# A minibinder against the active-site face of thioredoxin

The surface covered by this 70-residue binder surrounds the redox-active cysteines of thioredoxin. It consists mostly of loops and neighbouring helix turns, where an exposed tryptophan, methionines and prolines lie among a few charged residues.

Target sequence: MAIVKATDQSFSAETSEGVVLADFWAPWCGPCKMIAPVLEELDQEMGDKLKIVKIDVDENQETAGKYGVMSIPTLLVLKDGEVVETSVGFKPKEALQELVNKHL

Starting binder sequence: GKERLYEFFRRNKLKFFPFLKDAKDIDFEYERLSDGEKYLDVTYIDKDGNYVEFGVDLTRHFPDLLRELQ

This is the structural model for those sequences.
């Protein structure tokens, strides 16, 4: 499943079903760039078990505000639209995979 | 200046960043972006020994603080 770019208008729909890893990022954020290859690897390895959604908080302030995201990168794991995990800052692939696996 | 901004965050870090309660070597770095937005870069060592870095947009989230510390 390809990584999805979400906006204030699409985030709720894109994250409403199944297990979703949502990446809140911004272009000025150095560690946000470090997570990008980790997410690509997870996407390839997890296939249809995990949907990955990315949202730029500079362009999508309503969604960042709704989830109380002030610090970036922030990754949320959502299960059927409910936040079940929060991870702030860069994390290696194994740590993110472990968080996601708890909710599969 | 910057020193008062750093002191503010040192005193209030757990109020705004509760996930820092077990952090070591916390460092704050202020930066002004080209569009005039003011940014705080935060680095620390977490409880597992990992180097962690995150950012906060000060202009968006702390506008009153920036006004008070001029």
């Amino acid at each position: 499943m390809a990584i999805v770019k979400a906006t204030d208008q699409s985030f709720s729909a894109e994250t409403s079903e199944g297990v979703v890893l949502a990446d809140f990022w911004a272009p000025w954020c150095g560690p946000c760039k470090m997570i990008a290859p980790v997410l690509e690897e997870l996407d390839q390895e997890m296939g249809d078990k995990l949907k990955i959604v990315k949202i730029d908080v500079d362009e999508n302030q309503e969604t960042a505000g709704k989830y109380g995201v002030m610090s970036i990168p922030t990754l949320l794991v959502l299960k059927d639209g409910e936040v079940v995990e929060t991870s702030v800052g860069f994390k290696p692939k194994e740590a993110l995979q472990e968080l996601v696996n708890k909710h599969l | 200046g910057k020193e008062r901004l750093y002191e503010f965050f040192r005193r209030n870090k757990l109020k705004f960043f509760p996930f820092l309660k077990d952090a070591k070597d916390i460092d704050f770095e202020y930066e002004r972006l080209s569009d005039g937005e003011k940014y705080l870069d935060v680095t620390y060592i977490d409880k597992d020994g990992n180097y962690v870095e995150f950012g906060v947009d000060l202009t968006r989230h702390f506008p009153d603080l920036l006004r008070e510390l001029q």

All structures and outcomes here were computed, and none was measured. Each candidate was made by mutating the baseline, the best binder up to that point, and was compared with it.

## Tyrosine 44 to asparagine, arginine 60 to lysine

Together, these mutations were predicted to weaken binding. Tyr44, in the binder's second strand, had made no steady target contact, while its loop residue Arg60 had formed a salt bridge with target Asp58 and touched target Gln61. The candidate could not be placed reliably, so its contacts remained unknown.

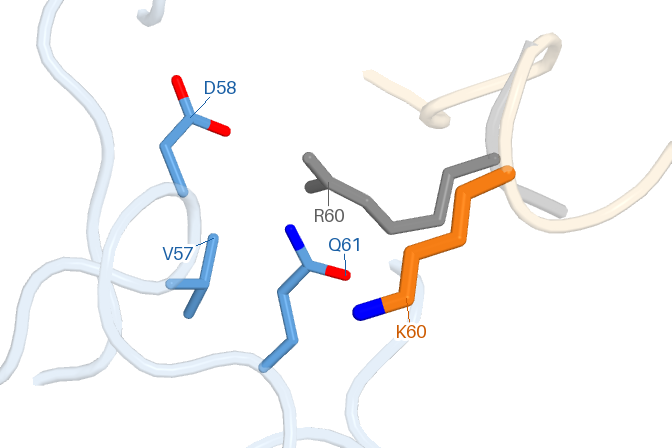
Arginine 60 to lysine, overlaid on the baseline pose, with the old side chain gray, the new one orange, and target Val57, Asp58 and Gln61 blue. Here and below, any dashes link polar atoms that lie close in one sampled model; some don't hold up in repeat predictions, and the text doesn't count them.

## Tyrosine 39 to phenylalanine, glutamate 53 to tyrosine

Following these mutations, thioredoxin was predicted to be bound less well than by the baseline. Binder Tyr39, in the second strand, had rested on target Trp28, and binder Glu53, in the third, on target Pro31. No trustworthy arrangement emerged to explain the loss.

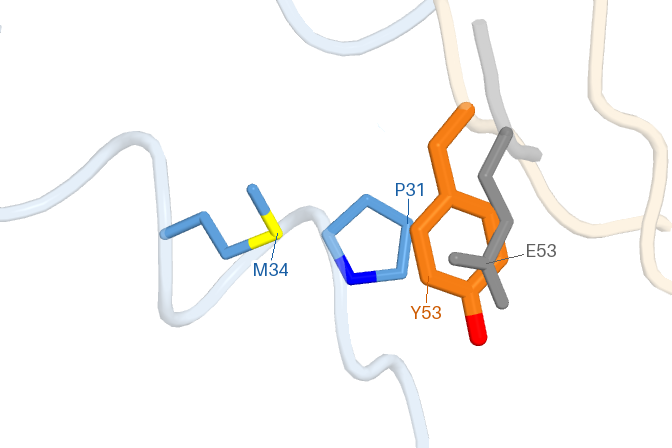
Glutamate 53 to tyrosine, with target Pro31 and Met34.

## Glutamate 53 to proline

Incorporating proline at position 53 was expected to boost affinity greatly, and this candidate became the baseline. Proline kept the contact with target Pro31 and added both packing and a backbone hydrogen bond with target Phe90. Its rigid, nonpolar ring probably suited this patch and aligned the strand. Binder Asp46 also gained a salt bridge to target Lys91, which binder Val52 now touched, while target Trp28 exchanged its contact with binder Leu33 for one with Asp57.

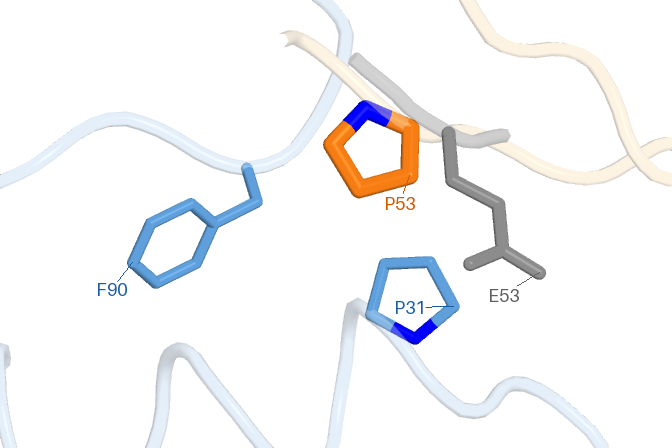
Glutamate 53 to proline, with target Pro31 and Phe90.

## Glutamate 37 to arginine, glycine 55 to aspartate

This pair greatly improved predicted binding, and both mutations were carried forward. Second-strand Glu37 had lacked a steady partner, but Arg37 formed a salt bridge with target Asp58, replacing that of binder Arg60. Third-strand Asp55 kept glycine's backbone hydrogen bond to target Ile72 and added packing against target Trp28, Cys29 and Pro31. Binder Leu33 returned to the tryptophan. Charge pairing and fuller packing may both have contributed.

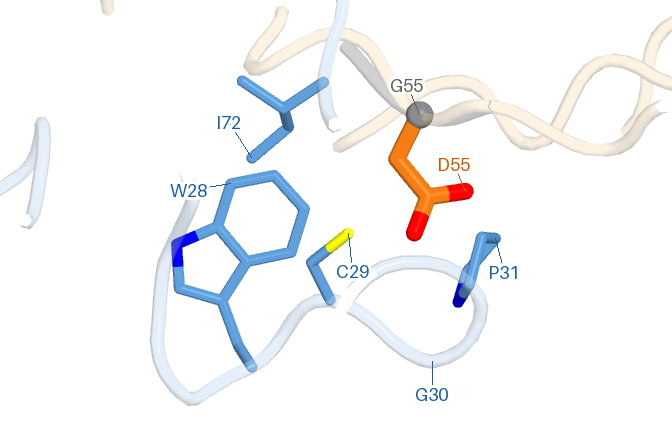
Glycine 55 to aspartate, with target Trp28, Cys29, Gly30, Pro31 and Ile72.

## Phenylalanine 16 to asparagine, histidine 61 to asparagine

With both asparagines, the target was predicted to be bound far less well. Position 16, in the binder's first helix, only grazed target Met70 before and after. Loop residue Asn61 kept histidine's contact with Met70 and added a hydrogen bond to its backbone. However, binder Phe17 and Val56 left that methionine and binder Asp46 lost its salt bridge, which apparently outweighed the new bond.

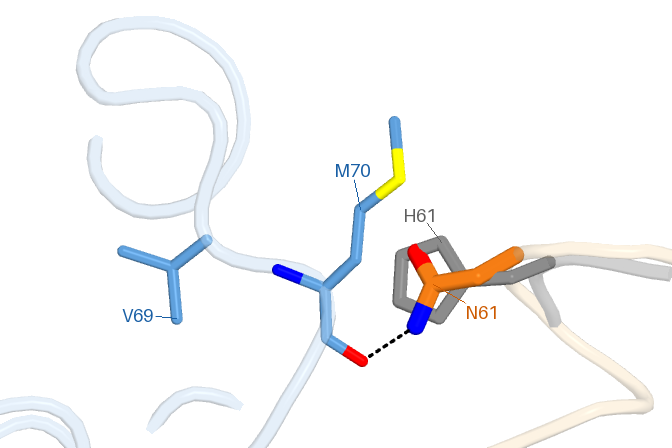
Histidine 61 to asparagine, with target Val69 and Met70.

## Valine 56 to tyrosine, histidine 61 to isoleucine

Incorporating these mutations sharply reduced computed affinity. Both positions still touched target Met70, and third-strand Tyr56 retained target Ser71, but binder Phe17 and Phe62 lost the methionine. The reshaped side chains may have crowded out their neighbours.

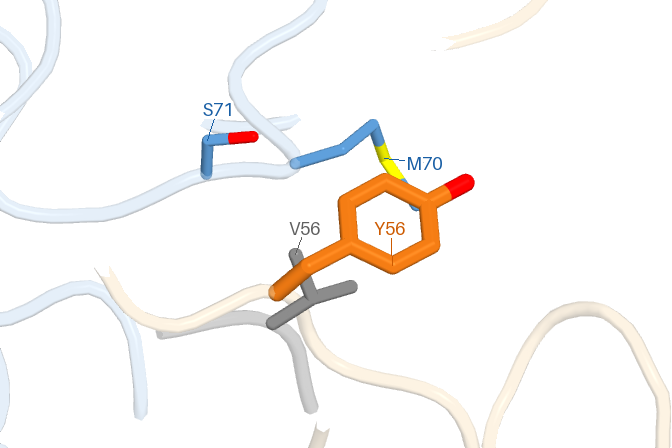
Valine 56 to tyrosine, with target Met70 and Ser71.

## Proline 53 to serine, aspartate 55 to alanine

The two mutations weakened modelled binding. Both backbone hydrogen bonds survived, and binder Arg60 regained its salt bridge. Yet Ser53 lacked proline's contacts with target Met34 and Phe90, and Ala55 lost target Cys29 and Pro31, suggesting that backbone pairing needed support from side-chain packing.

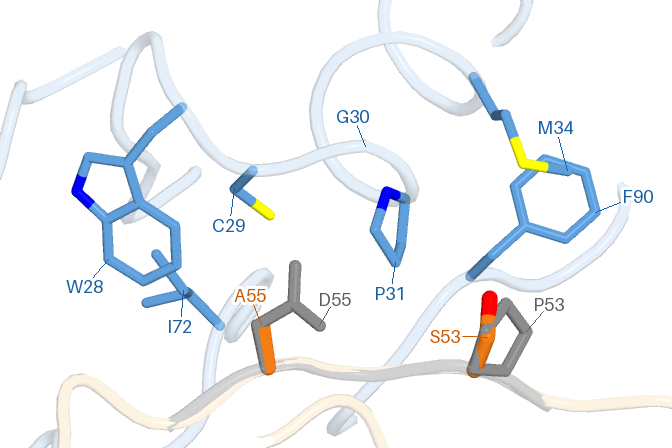
Proline 53 to serine and aspartate 55 to alanine, with target Trp28, Cys29, Gly30, Pro31, Met34, Ile72 and Phe90.

## Aspartate 55 to isoleucine

After this mutation, thioredoxin was expected to be held less well than by the baseline. Isoleucine retained the packing against target Trp28, Cys29 and Pro31 and the backbone bond to Ile72, so the contacts did not explain the decline. A carboxylate may better suit the start of the nearby target helix, since such sites commonly favor negative charge.

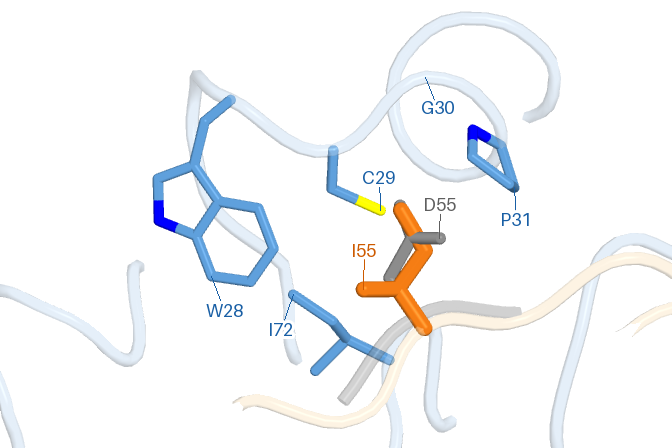
Aspartate 55 to isoleucine, with target Trp28, Cys29, Gly30, Pro31 and Ile72.

## Histidine 61 to asparagine

Introducing this asparagine alone reduced predicted affinity. It still touched target Met70, but binder Phe17 no longer did, so histidine may have helped organize that cluster. The larger loss in the earlier pair implied that asparagine at position 16 had carried an additional cost.

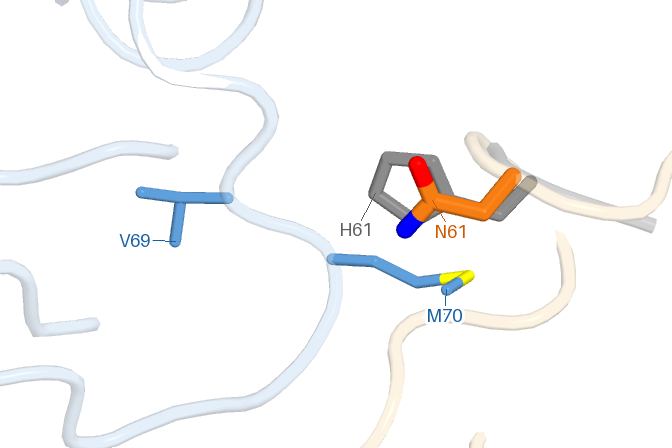
Histidine 61 to asparagine, with target Val69 and Met70.

## Proline 53 to serine, aspartate 55 to asparagine

This combination was predicted to weaken binding greatly. Ser53 again lost target Met34 and Phe90, and Asn55 lost target Cys29, although both backbone bonds persisted. Binder Phe17 and Val56 also parted from target Met70, which may account for the severity.

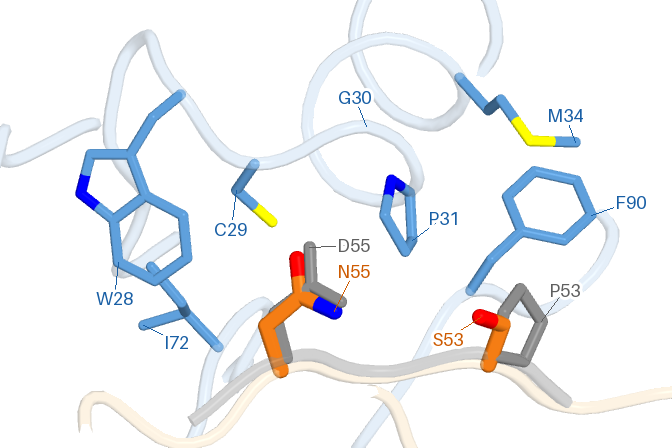
Proline 53 to serine and aspartate 55 to asparagine, with target Trp28, Cys29, Gly30, Pro31, Met34, Ile72 and Phe90.

## Arginine 37 to asparagine

Following this mutation, the target was predicted to be bound less tightly. The shorter, neutral side chain lost the salt bridge to target Asp58 and found no steady partner. A new hydrogen bond from binder Asp55 to the backbone of target Gly30 apparently did not compensate.

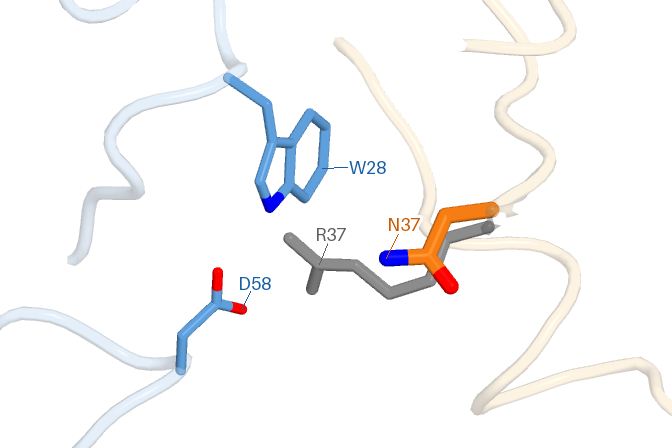
Arginine 37 to asparagine, with target Trp28 and Asp58.

## Phenylalanine 17 to tyrosine, valine 56 to tyrosine

Incorporating both tyrosines greatly lowered computed affinity. Loop residue 17 traded packing against target Met70 for a hydrogen bond to target Ser71, while Tyr56 kept the methionine but lost the serine. Binder Phe62 also left Met70, binder Asp55 left target Cys29, and binder Asp46 lost its salt bridge. Tyr56 had now appeared in two large declines, though never alone.

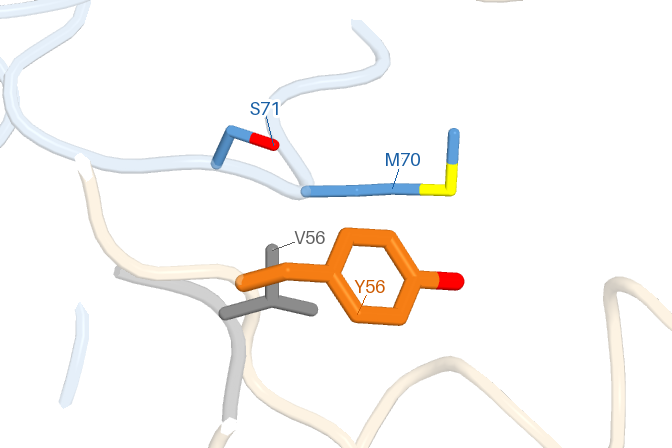
Valine 56 to tyrosine, with target Met70 and Ser71.

## Phenylalanine 16 to tyrosine

Tyrosine at position 16 had essentially no effect on predicted binding, and the baseline was kept. It lay against target Met70, which phenylalanine had only brushed, but the closer contact brought no evident benefit.

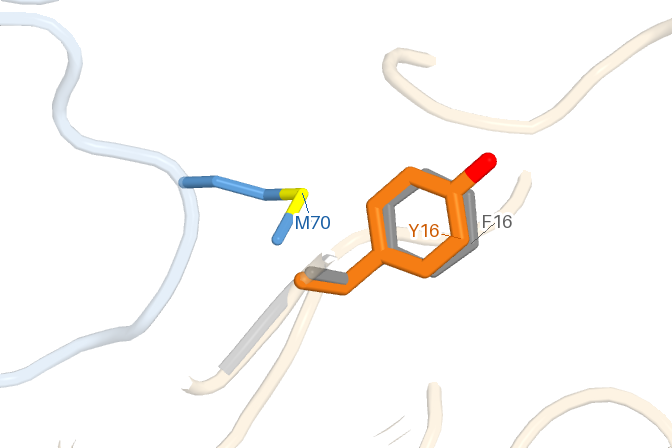
Phenylalanine 16 to tyrosine, with target Met70.

## Tyrosine 39 to alanine, tyrosine 51 to phenylalanine

Following these mutations, thioredoxin was predicted to be bound better, and both entered the baseline. Ala39 kept only a trace of tyrosine's contact with target Trp28, and third-strand position 51 grazed target Phe90 with either ring. The contacts did not explain the gain, and neither mutation was tested alone.

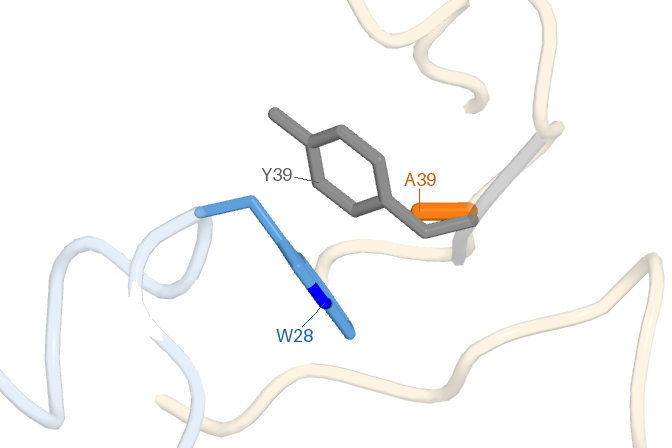
Tyrosine 39 to alanine, with target Trp28.

## Proline 53 to aspartate, histidine 61 to tyrosine

Incorporating this pair was expected to reduce affinity. Tyr61 stayed against target Met70 and added a hydrogen bond to the backbone of target Val69. Asp53, however, lost target Met34 and Phe90, plausibly a poor setting for a charge. Binder Asp46 also lost its salt bridge, and binder Asn50 its contact with target Pro92.

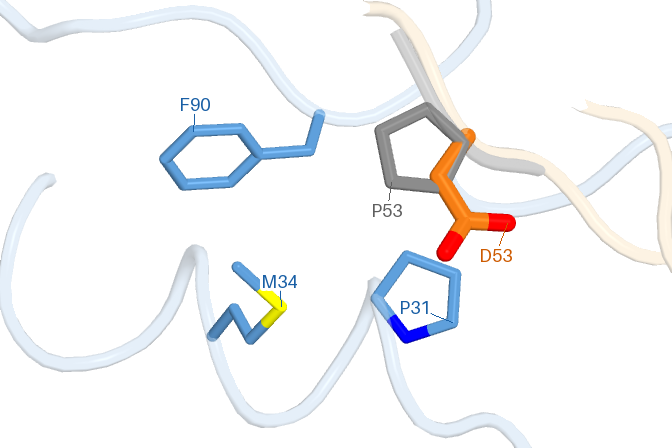
Proline 53 to aspartate, with target Pro31, Met34 and Phe90.

## Phenylalanine 17 to asparagine

This single mutation greatly weakened predicted binding. Asn17 touched target Val88 instead of Met70, binder Val56 also lost the methionine, and binder Asp55 lost target Cys29. Binder Phe16 gained a backbone hydrogen bond to target Ser71 and binder Ala39 settled against target Trp28, but these apparently could not replace the aromatic packing.

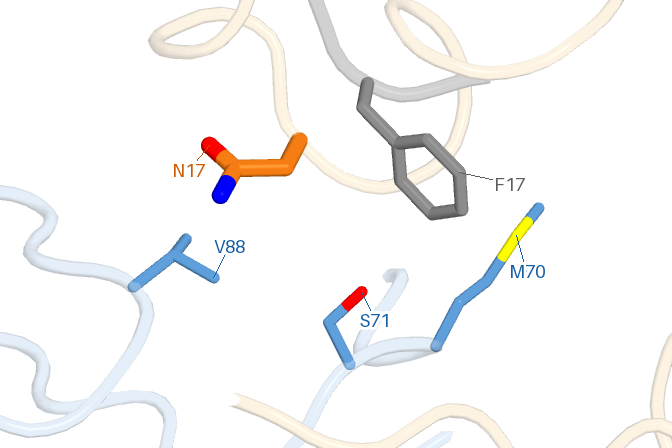
Phenylalanine 17 to asparagine, with target Met70, Ser71 and Val88.

## Aspartate 55 to glutamate

With glutamate at position 55, the target was predicted to be bound about as well as by the baseline, which was retained. The longer side chain lost target Cys29 but preserved packing against target Trp28 and Pro31 and the hydrogen bonds to Gly30 and Ile72. Negative charge therefore seemed to matter more than exact length.

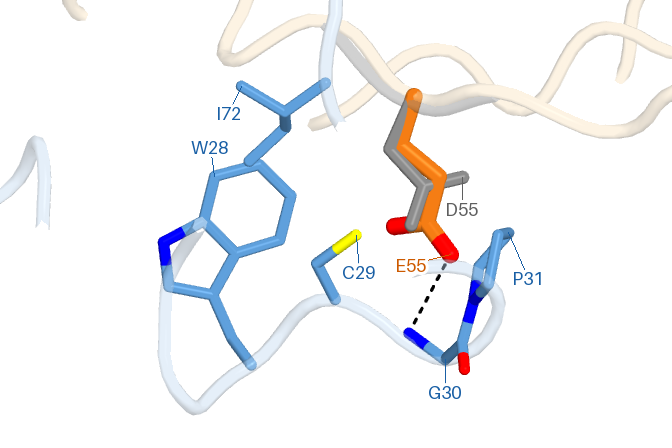
Aspartate 55 to glutamate, with target Trp28, Cys29, Gly30, Pro31 and Ile72.

## What this surface asks of a binder

The best design was predicted to bind far better than the start, with a confidently modelled interface. It carried glutamate 37 to arginine, tyrosine 39 to alanine, tyrosine 51 to phenylalanine, glutamate 53 to proline and glycine 55 to aspartate.

Final binder sequence: GKERLYEFFRRNKLKFFPFLKDAKDIDFEYERLSDGRKALDVTYIDKDGNFVPFDVDLTRHFPDLLRELQ

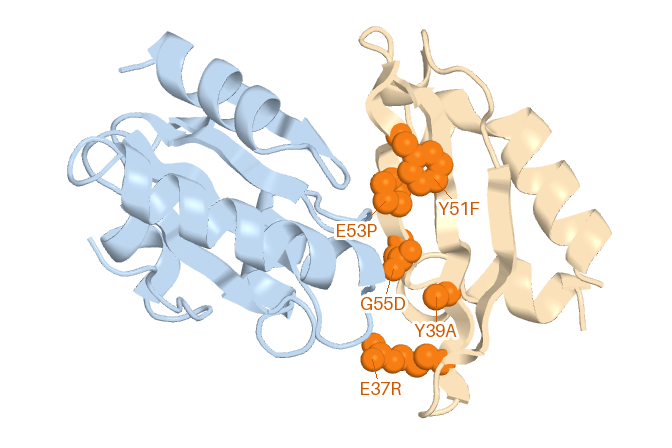
The final complex, with thioredoxin pale blue, the binder pale orange, and side chains that differ from the start as orange spheres.

The predictions favored a binder strand hydrogen-bonded to the backbones of target Ile72 and Phe90. Along it, they favored proline at position 53, against target Pro31, Met34 and Phe90, and an acidic residue at 55, beside target Trp28 and Gly30. Salt bridges flanked this strand, from binder Arg37 to target Asp58 and from binder Asp46 to target Lys91, although only the first was tested directly.

Around target Met70, the predictions favored an intact cluster of binder Phe17, Val56, His61 and Phe62. They argued against asparagine at 17, 37 or 61, against isoleucine at 55 and, less certainly, against tyrosine at 56 or small polar residues at 53. New hydrogen bonds did not rescue candidates that had lost packing around the methionine.